The target is CopZ, a copper chaperone from Marinitoga. The site spans parts of its helices and the neighbouring loops and strands, and the binder is an antibody Fv.

Target sequence: MKTVLLVPDMSCNHCVMRITNSLKEINIPEFEVKLDEKKVYIESSSCDIELVLRKLEEIDYPAEIVME

Starting Fv: VH: EVQLVQSGAEVKKPGSSVKVSCKASGGDSDDPNMSWVRQAPGQGLEWMGVIEPEIGRTNYAQKFQGRVTITADESTSTAYMELSSLRSEDTAVYYCARRDPDSDSRGFSYWGQGTLVTVSS VL: NFMLTQPHSVSESPGKTVTISCTRSSGNIGRSDVQWYQQRPGSAPTTVIYEYSFRASGVPDRFSGSIDSSSNSASLTISGLKTEDEADYYCQSRDVDLRVKVFGGGTKLTVL

Structure prediction before any mutation:
Amino acid sequence: MKTVLLVPDMSCNHCVMRITNSLKEINIPEFEVKLDEKKVYIESSSCDIELVLRKLEEIDYPAEIVME
Amino acid sequence: EVQLVQSGAEVKKPGSSVKVSCKASGGDSDDPNMSWVRQAPGQGLEWMGVIEPEIGRTNYAQKFQGRVTITADESTSTAYMELSSLRSEDTAVYYCARRDPDSDSRGFSYWGQGTLVTVSS
Amino acid sequence: NFMLTQPHSVSESPGKTVTISCTRSSGNIGRSDVQWYQQRPGSAPTTVIYEYSFRASGVPDRFSGSIDSSSNSASLTISGLKTEDEADYYCQSRDVDLRVKVFGGGTKLTVL
Repeated sequence: MKTVLLVPDMSCNHCVMRITNSLKEINIPEFEVKLDEKKVYIESSSCDIELVLRKLEEIDYPAEIVME
Repeated sequence: EVQLVQSGAEVKKPGSSVKVSCKASGGDSDDPNMSWVRQAPGQGLEWMGVIEPEIGRTNYAQKFQGRVTITADESTSTAYMELSSLRSEDTAVYYCARRDPDSDSRGFSYWGQGTLVTVSS
Repeated sequence: NFMLTQPHSVSESPGKTVTISCTRSSGNIGRSDVQWYQQRPGSAPTTVIYEYSFRASGVPDRFSGSIDSSSNSASLTISGLKTEDEADYYCQSRDVDLRVKVFGGGTKLTVL
């Protein structure tokens, strides 16, 4: 089951790197960061999506769930 | 490159409201959040709030909650900050500011020229 | 909510090194990014450092940023000081729970 997050402030490769590293830090096992869509796709059956949303707020990349 | 151009200086009476505009030009306006920061004469920077148009969200510093309203008109690439119930201590230069969507710098890279709002009786 | 405390002023001679501190009163300095801004008289601020230690585009490499978790502080260091560096400097971080940004009180740098 994939959850899709919209991350409007993801605008460059630095942004992608920052988001990717942050999700690895909190041990999210399966995700994909898509710069051209400004979205993060997460396999939500194996992680806490609220932890992801909080982490993205911490690094100043606020996100909204647009599909679960 | 982005330029932020603000509306001109205003003189207001206590108890009234002011609405400052900030037009973005020369860039892509489909993504950027816009923050508002003020600076009273001889004082430091004070963050007031932000609009995040793609999420449909605003956040305000607690000091301004209930008095500030930040809006955006994406068709004109213009953001607005309205501050109500003005007092003399609201006399300040008001800046709009945003990140550069096209660079690695994630601070406030673009600042408007500032709008002086003077509140006097 | 927290405060960011900076020295009110610092001064140093051209060619020397200055460090401006930014101490967070509560919460962990390492959990919310710190930016540094330069403001010359009569001008809007400009970004010099973002995300603790990255230089903004066009900023000379004599500007550097760091953190020290033991003192819960961030620092801006300017080496090879030039008279053009004379300005006010502000640190900025975030209150993640309230989703607001917080500026430090500012530091006036004088180059003598």

All structures and binding effects here are computed, not measured. Binder residues carry VH or VL, while unlabelled residues are the target's. Numbering runs sequentially along each chain, and "the baseline" means the best design so far.

## Mutant 1

Consider VL R31T. Relative to the starting baseline, predicted affinity is about the same. This CDR-L1 arginine forms a salt bridge with E58, which threonine only grazes, and VH R106 loses its hydrogen bond to Y61. Neither contact seems essential, but the swap is not kept.

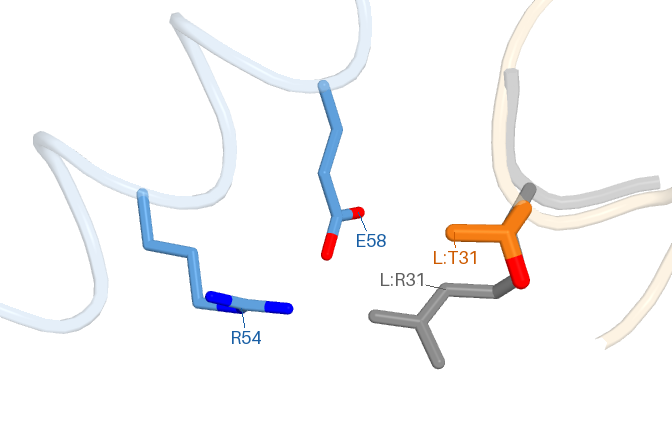
VL R31T beside R54 and E58, with the old side chain gray, the new one orange and target residues blue. Each close-up shows one of several predicted models, with close polar atoms joined by dashes; some don't hold up in repeat predictions, and the text doesn't count them.

## Mutant 2

Following VH R99H and D104Y in CDR-H3, predicted binding is reduced. In the baseline, the arginine pairs with D9 and the aspartate rests against H14. Lost charge or added bulk could be responsible, but the mutant has no reliable modelled placement to inspect.

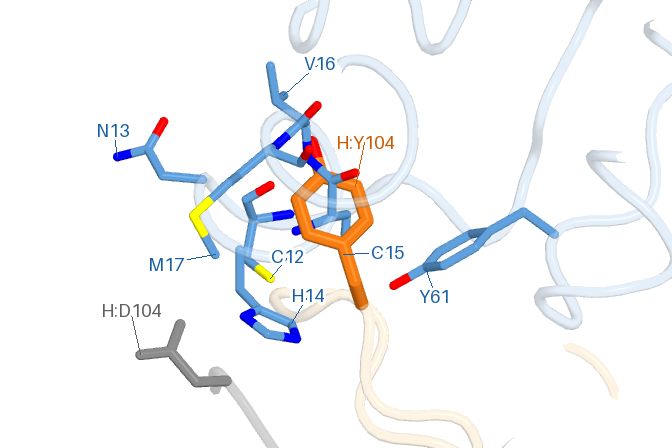
VH D104Y, overlaid on the earlier pose, near C12, H14 and C15.

## Mutant 3

Summary for VH N33S: a neutral change in predicted binding. The CDR-H1 asparagine hydrogen-bonds to D9, and serine does so through its backbone. VH D31 no longer sits near D9, but VH E52 now does, perhaps trading one repulsion for another. The baseline stays.

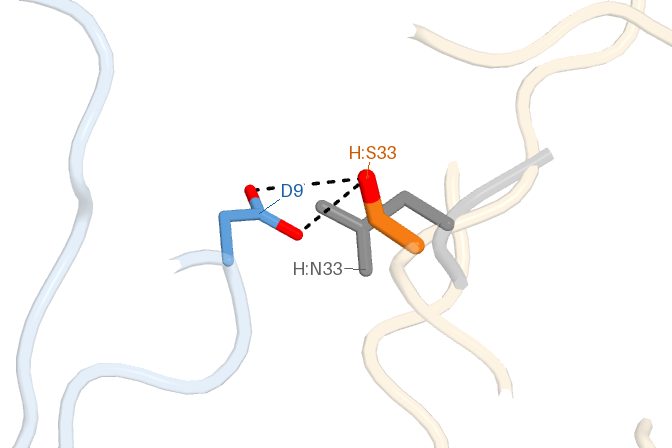
VH N33S next to D9.

## Mutant 4

Following VH E52I, E54L and S109K, the complex is predicted to be more stable, and this becomes the baseline. In CDR-H2, VH I52 lies against P8 and P62, where glutamate only brushed P62, and VH L54 keeps the P8 contact. Nonpolar side chains plausibly suit these proline rings better than acids do. VH 109, in CDR-H3, makes no lasting contact either way.

Nearby, VH I55 reaches L6 and VH R57 pairs with E64, while VL E51 lets go of H14 and VH R106 loses its Y61 hydrogen bond.

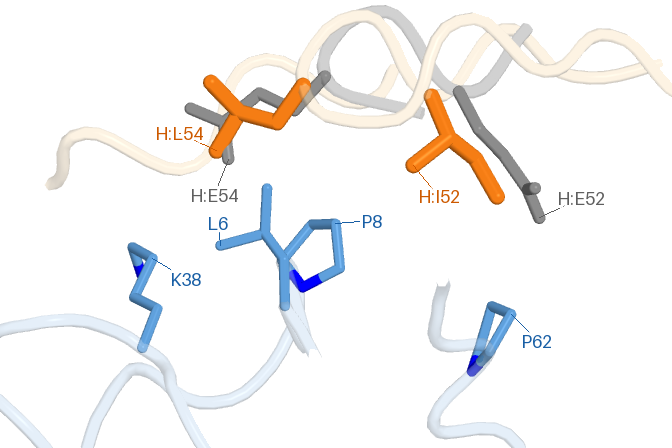
VH E52I and E54L with L6, P8, K38 and P62.

## Mutant 5

Consider VH L54I. Relative to the baseline, predicted affinity is lowered. Isoleucine still touches P8 and adds L6, so the contacts don't explain the drop. Branching nearer the backbone may fit this loop less well.

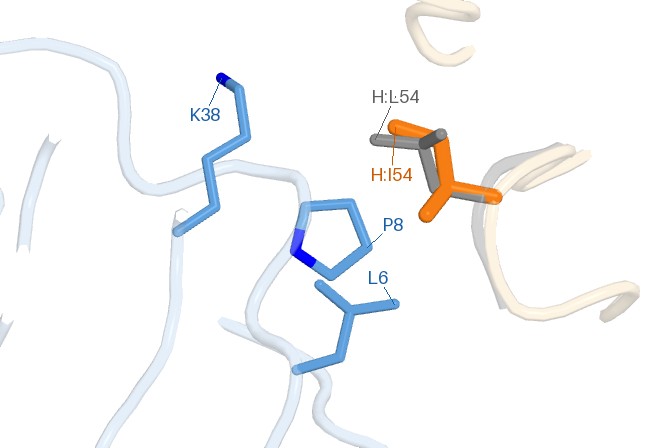
VH L54I with L6, P8 and K38.

## Mutant 6

Following VH I52E and L54E, predicted binding is sharply reduced, with no dependable pose. Acids return to the positions covering P8 and P62 while VH K109 remains. That points to the hydrophobic pair as the source of mutant 4's gain, without separating the two.

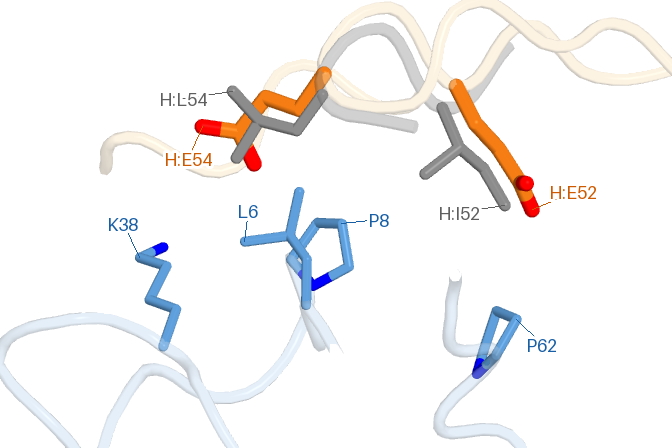
VH I52E and L54E near P8 and P62.

## Mutant 7

Summary for VH N33Q and R99E: a large predicted setback. In the baseline, VH N33 hydrogen-bonds to D9, while VH R99 pairs with D9 and hydrogen-bonds to its backbone and to S11. The mutant's placement is uncertain, but glutamate could repel D9, and the longer glutamine may fit poorly.

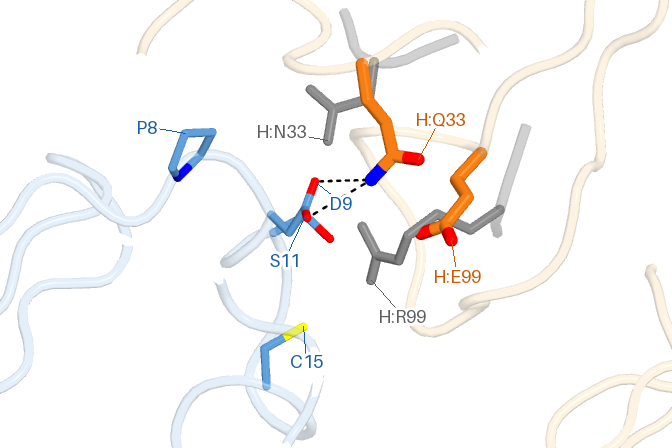
VH N33Q and R99E near D9 and S11.

## Mutant 8

Following VH I55V, R57Y and R106K, the modelled complex is less stable. In CDR-H2, valine keeps L6, P8 and E64 but trades P62 for A63. Tyrosine hydrogen-bonds to E57 and leans on P62, giving up arginine's salt bridges to E57 and E64. In CDR-H3, lysine holds only Y61, losing the bridges to D9 and D60. Lost charge pairing is a likely cause, though no swap is isolated.

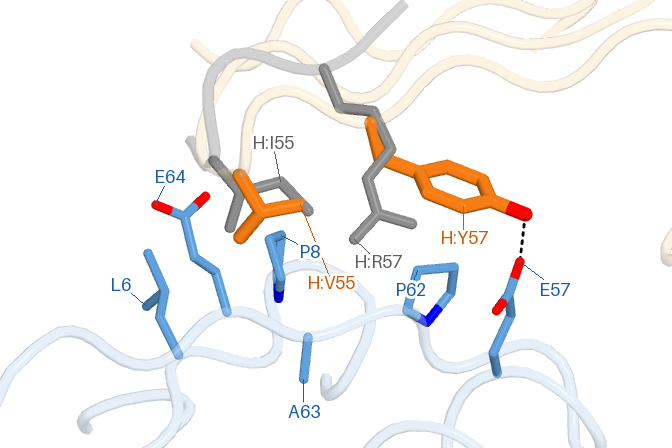
VH I55V and R57Y with L6, P8, E57, P62 and E64.

## Mutant 9

Consider VH N33H and I55W with VL R99K. Predicted affinity falls far below the baseline, and no convincing pose emerges. The original residues respectively bond to D9, nestle among L6, P8, P62 and E64, and pair with E57 from CDR-L3. Crowding by the larger rings is one possible explanation.

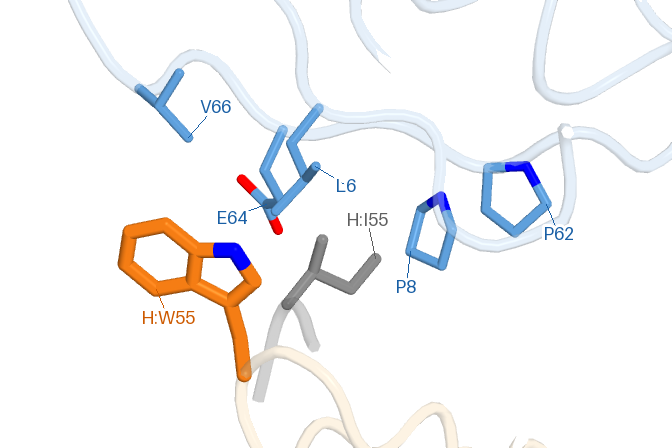
VH I55W, overlaid on the earlier pose, near L6, P8, P62 and E64.

## Mutant 10

Following VH R57K, D102N and S103K, predicted binding is greatly reduced and the docking is unclear. Lysine may not reproduce arginine's reach across E57, E64 and the A63 backbone. The original CDR-H3 residues only skim the target around C12, but their swaps could also contribute.

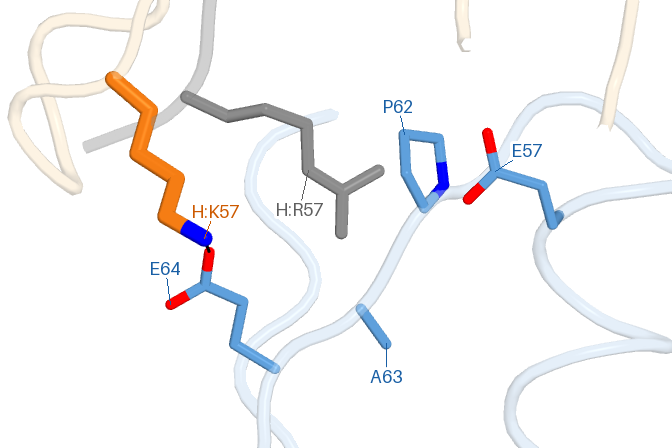
VH R57K with E57, A63 and E64.

## Mutant 11

Summary for VH N33D and L54H: a major predicted setback, without a trustworthy pose. An acid replaces a neutral hydrogen-bond partner of D9, and a polar ring replaces the leucine on P8. Either could plausibly hurt.

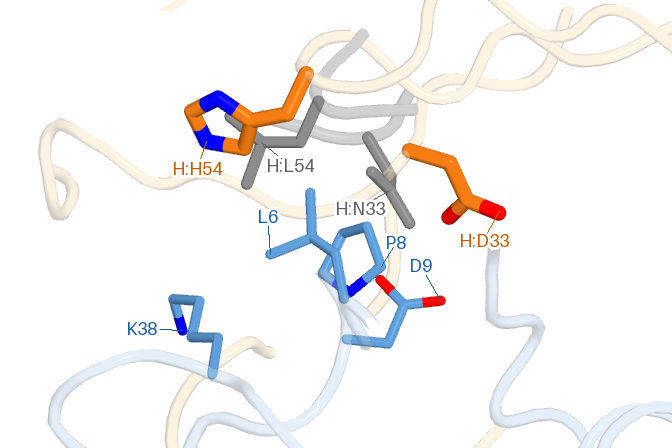
VH N33D and L54H near P8 and D9.

## Mutant 12

Following VH R99I, D102L and D104I, the complex is predicted to be far less stable, and its geometry is unresolved. The swaps remove the charges that pair VH R99 with D9 and VH D104 with R18, plus an acid near C12. CDR-H3 may not tolerate losing so much polarity at once.

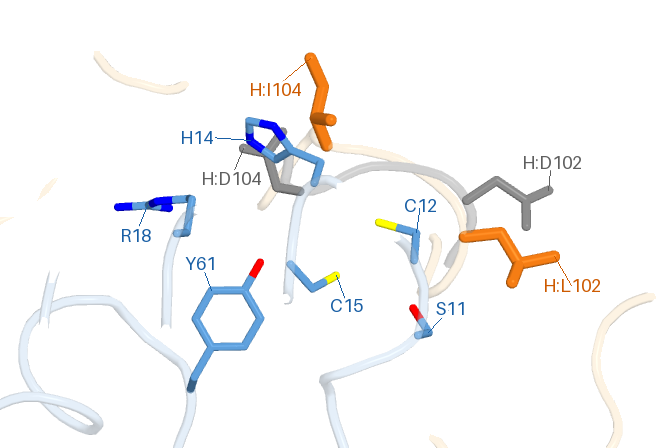
VH D102L and D104I near C12, H14 and R18.

## Mutant 13

Consider VH P101Q in CDR-H3. Predicted affinity is essentially unchanged, so proline stays. Both residues hydrogen-bond to S11 through their own backbone, which may explain the tolerance, even though VH R106 loses its salt bridge to D9.

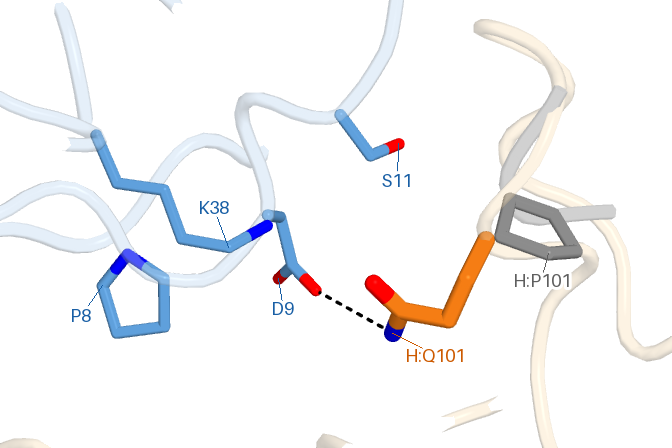
VH P101Q near D9 and S11.

## Mutant 14

Following VH R99I and VL S32T, predicted binding is enhanced, and both swaps enter the baseline. Isoleucine still lies against D9 but lacks arginine's polar bonds to D9 and S11. In CDR-L1, threonine just reaches E58, where serine had no persistent contact.

These contacts don't explain the gain, and neither swap can take sole credit. Arginine is evidently dispensable here, which shifts suspicion in mutant 12 toward the aspartate swaps.

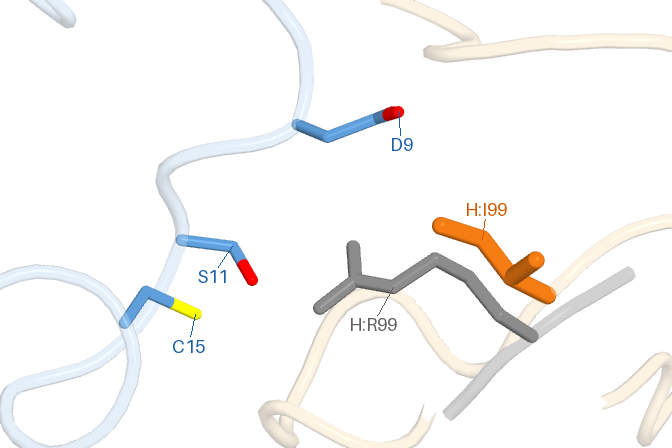
VH R99I with D9, S11 and C15.

## Mutant 15

Summary for VH N33S on this baseline: a predicted improvement, and it is kept. Serine preserves the hydrogen bond to D9. VH R106 exchanges its D9 salt bridge for a hydrogen bond to that residue's backbone, and VH D104 comes off C15. The same swap is neutral in mutant 3, so its value seems to depend on its surroundings, possibly the removal of VH E52.

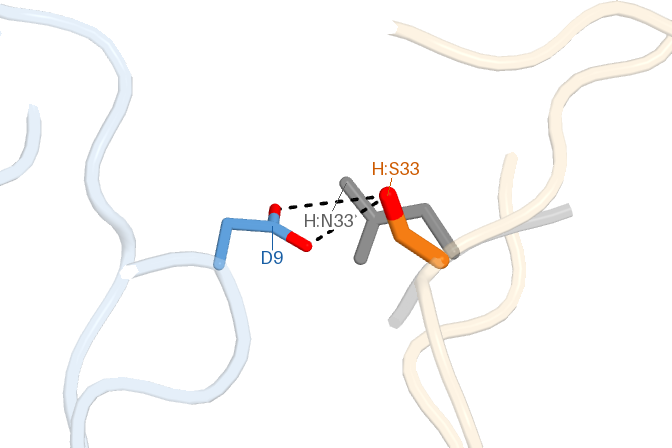
VH N33S beside D9.

## What this target wants

The best design overall is mutant 15: VH: EVQLVQSGAEVKKPGSSVKVSCKASGGDSDDPSMSWVRQAPGQGLEWMGVIIPLIGRTNYAQKFQGRVTITADESTSTAYMELSSLRSEDTAVYYCARIDPDSDSRGFKYWGQGTLVTVSS VL: NFMLTQPHSVSESPGKTVTISCTRSSGNIGRTDVQWYQQRPGSAPTTVIYEYSFRASGVPDRFSGSIDSSSNSASLTISGLKTEDEADYYCQSRDVDLRVKVFGGGTKLTVL

It carries VH N33S, E52I, E54L, R99I and S109K, plus VL S32T. Its predicted binding is far better than the start's, with moderate confidence in the modelled interface.

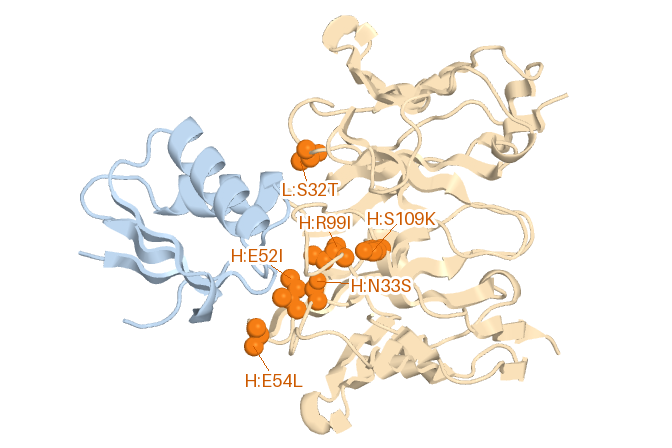
The final complex, with the target pale blue, the binder pale orange and side chains changed from the start as orange spheres.

The predictions favor aliphatic side chains over L6, P8 and P62, namely VH I52, L54 and I55. At D9 they favor a small, neutral hydrogen-bond partner, VH S33, alongside VH I99.

Around that patch, the favored design keeps VH R57 against E57 and E64, VH R106 against D9, D60 and Y61, and VH D104 on H14. VL supplies complementary charges, none tested alone: VL R94 and VL K101 for D60, VL R99 for E57, VL D97 for R54 and VL E51 for R18.

Avoid restoring the acid pair at VH 52 and 54, or putting isoleucine at VH 54. Combined swaps argue more tentatively against acids facing D9, bulky rings at VH 33 and 55, replacing VH R57, and making VH 102 and 104 hydrophobic.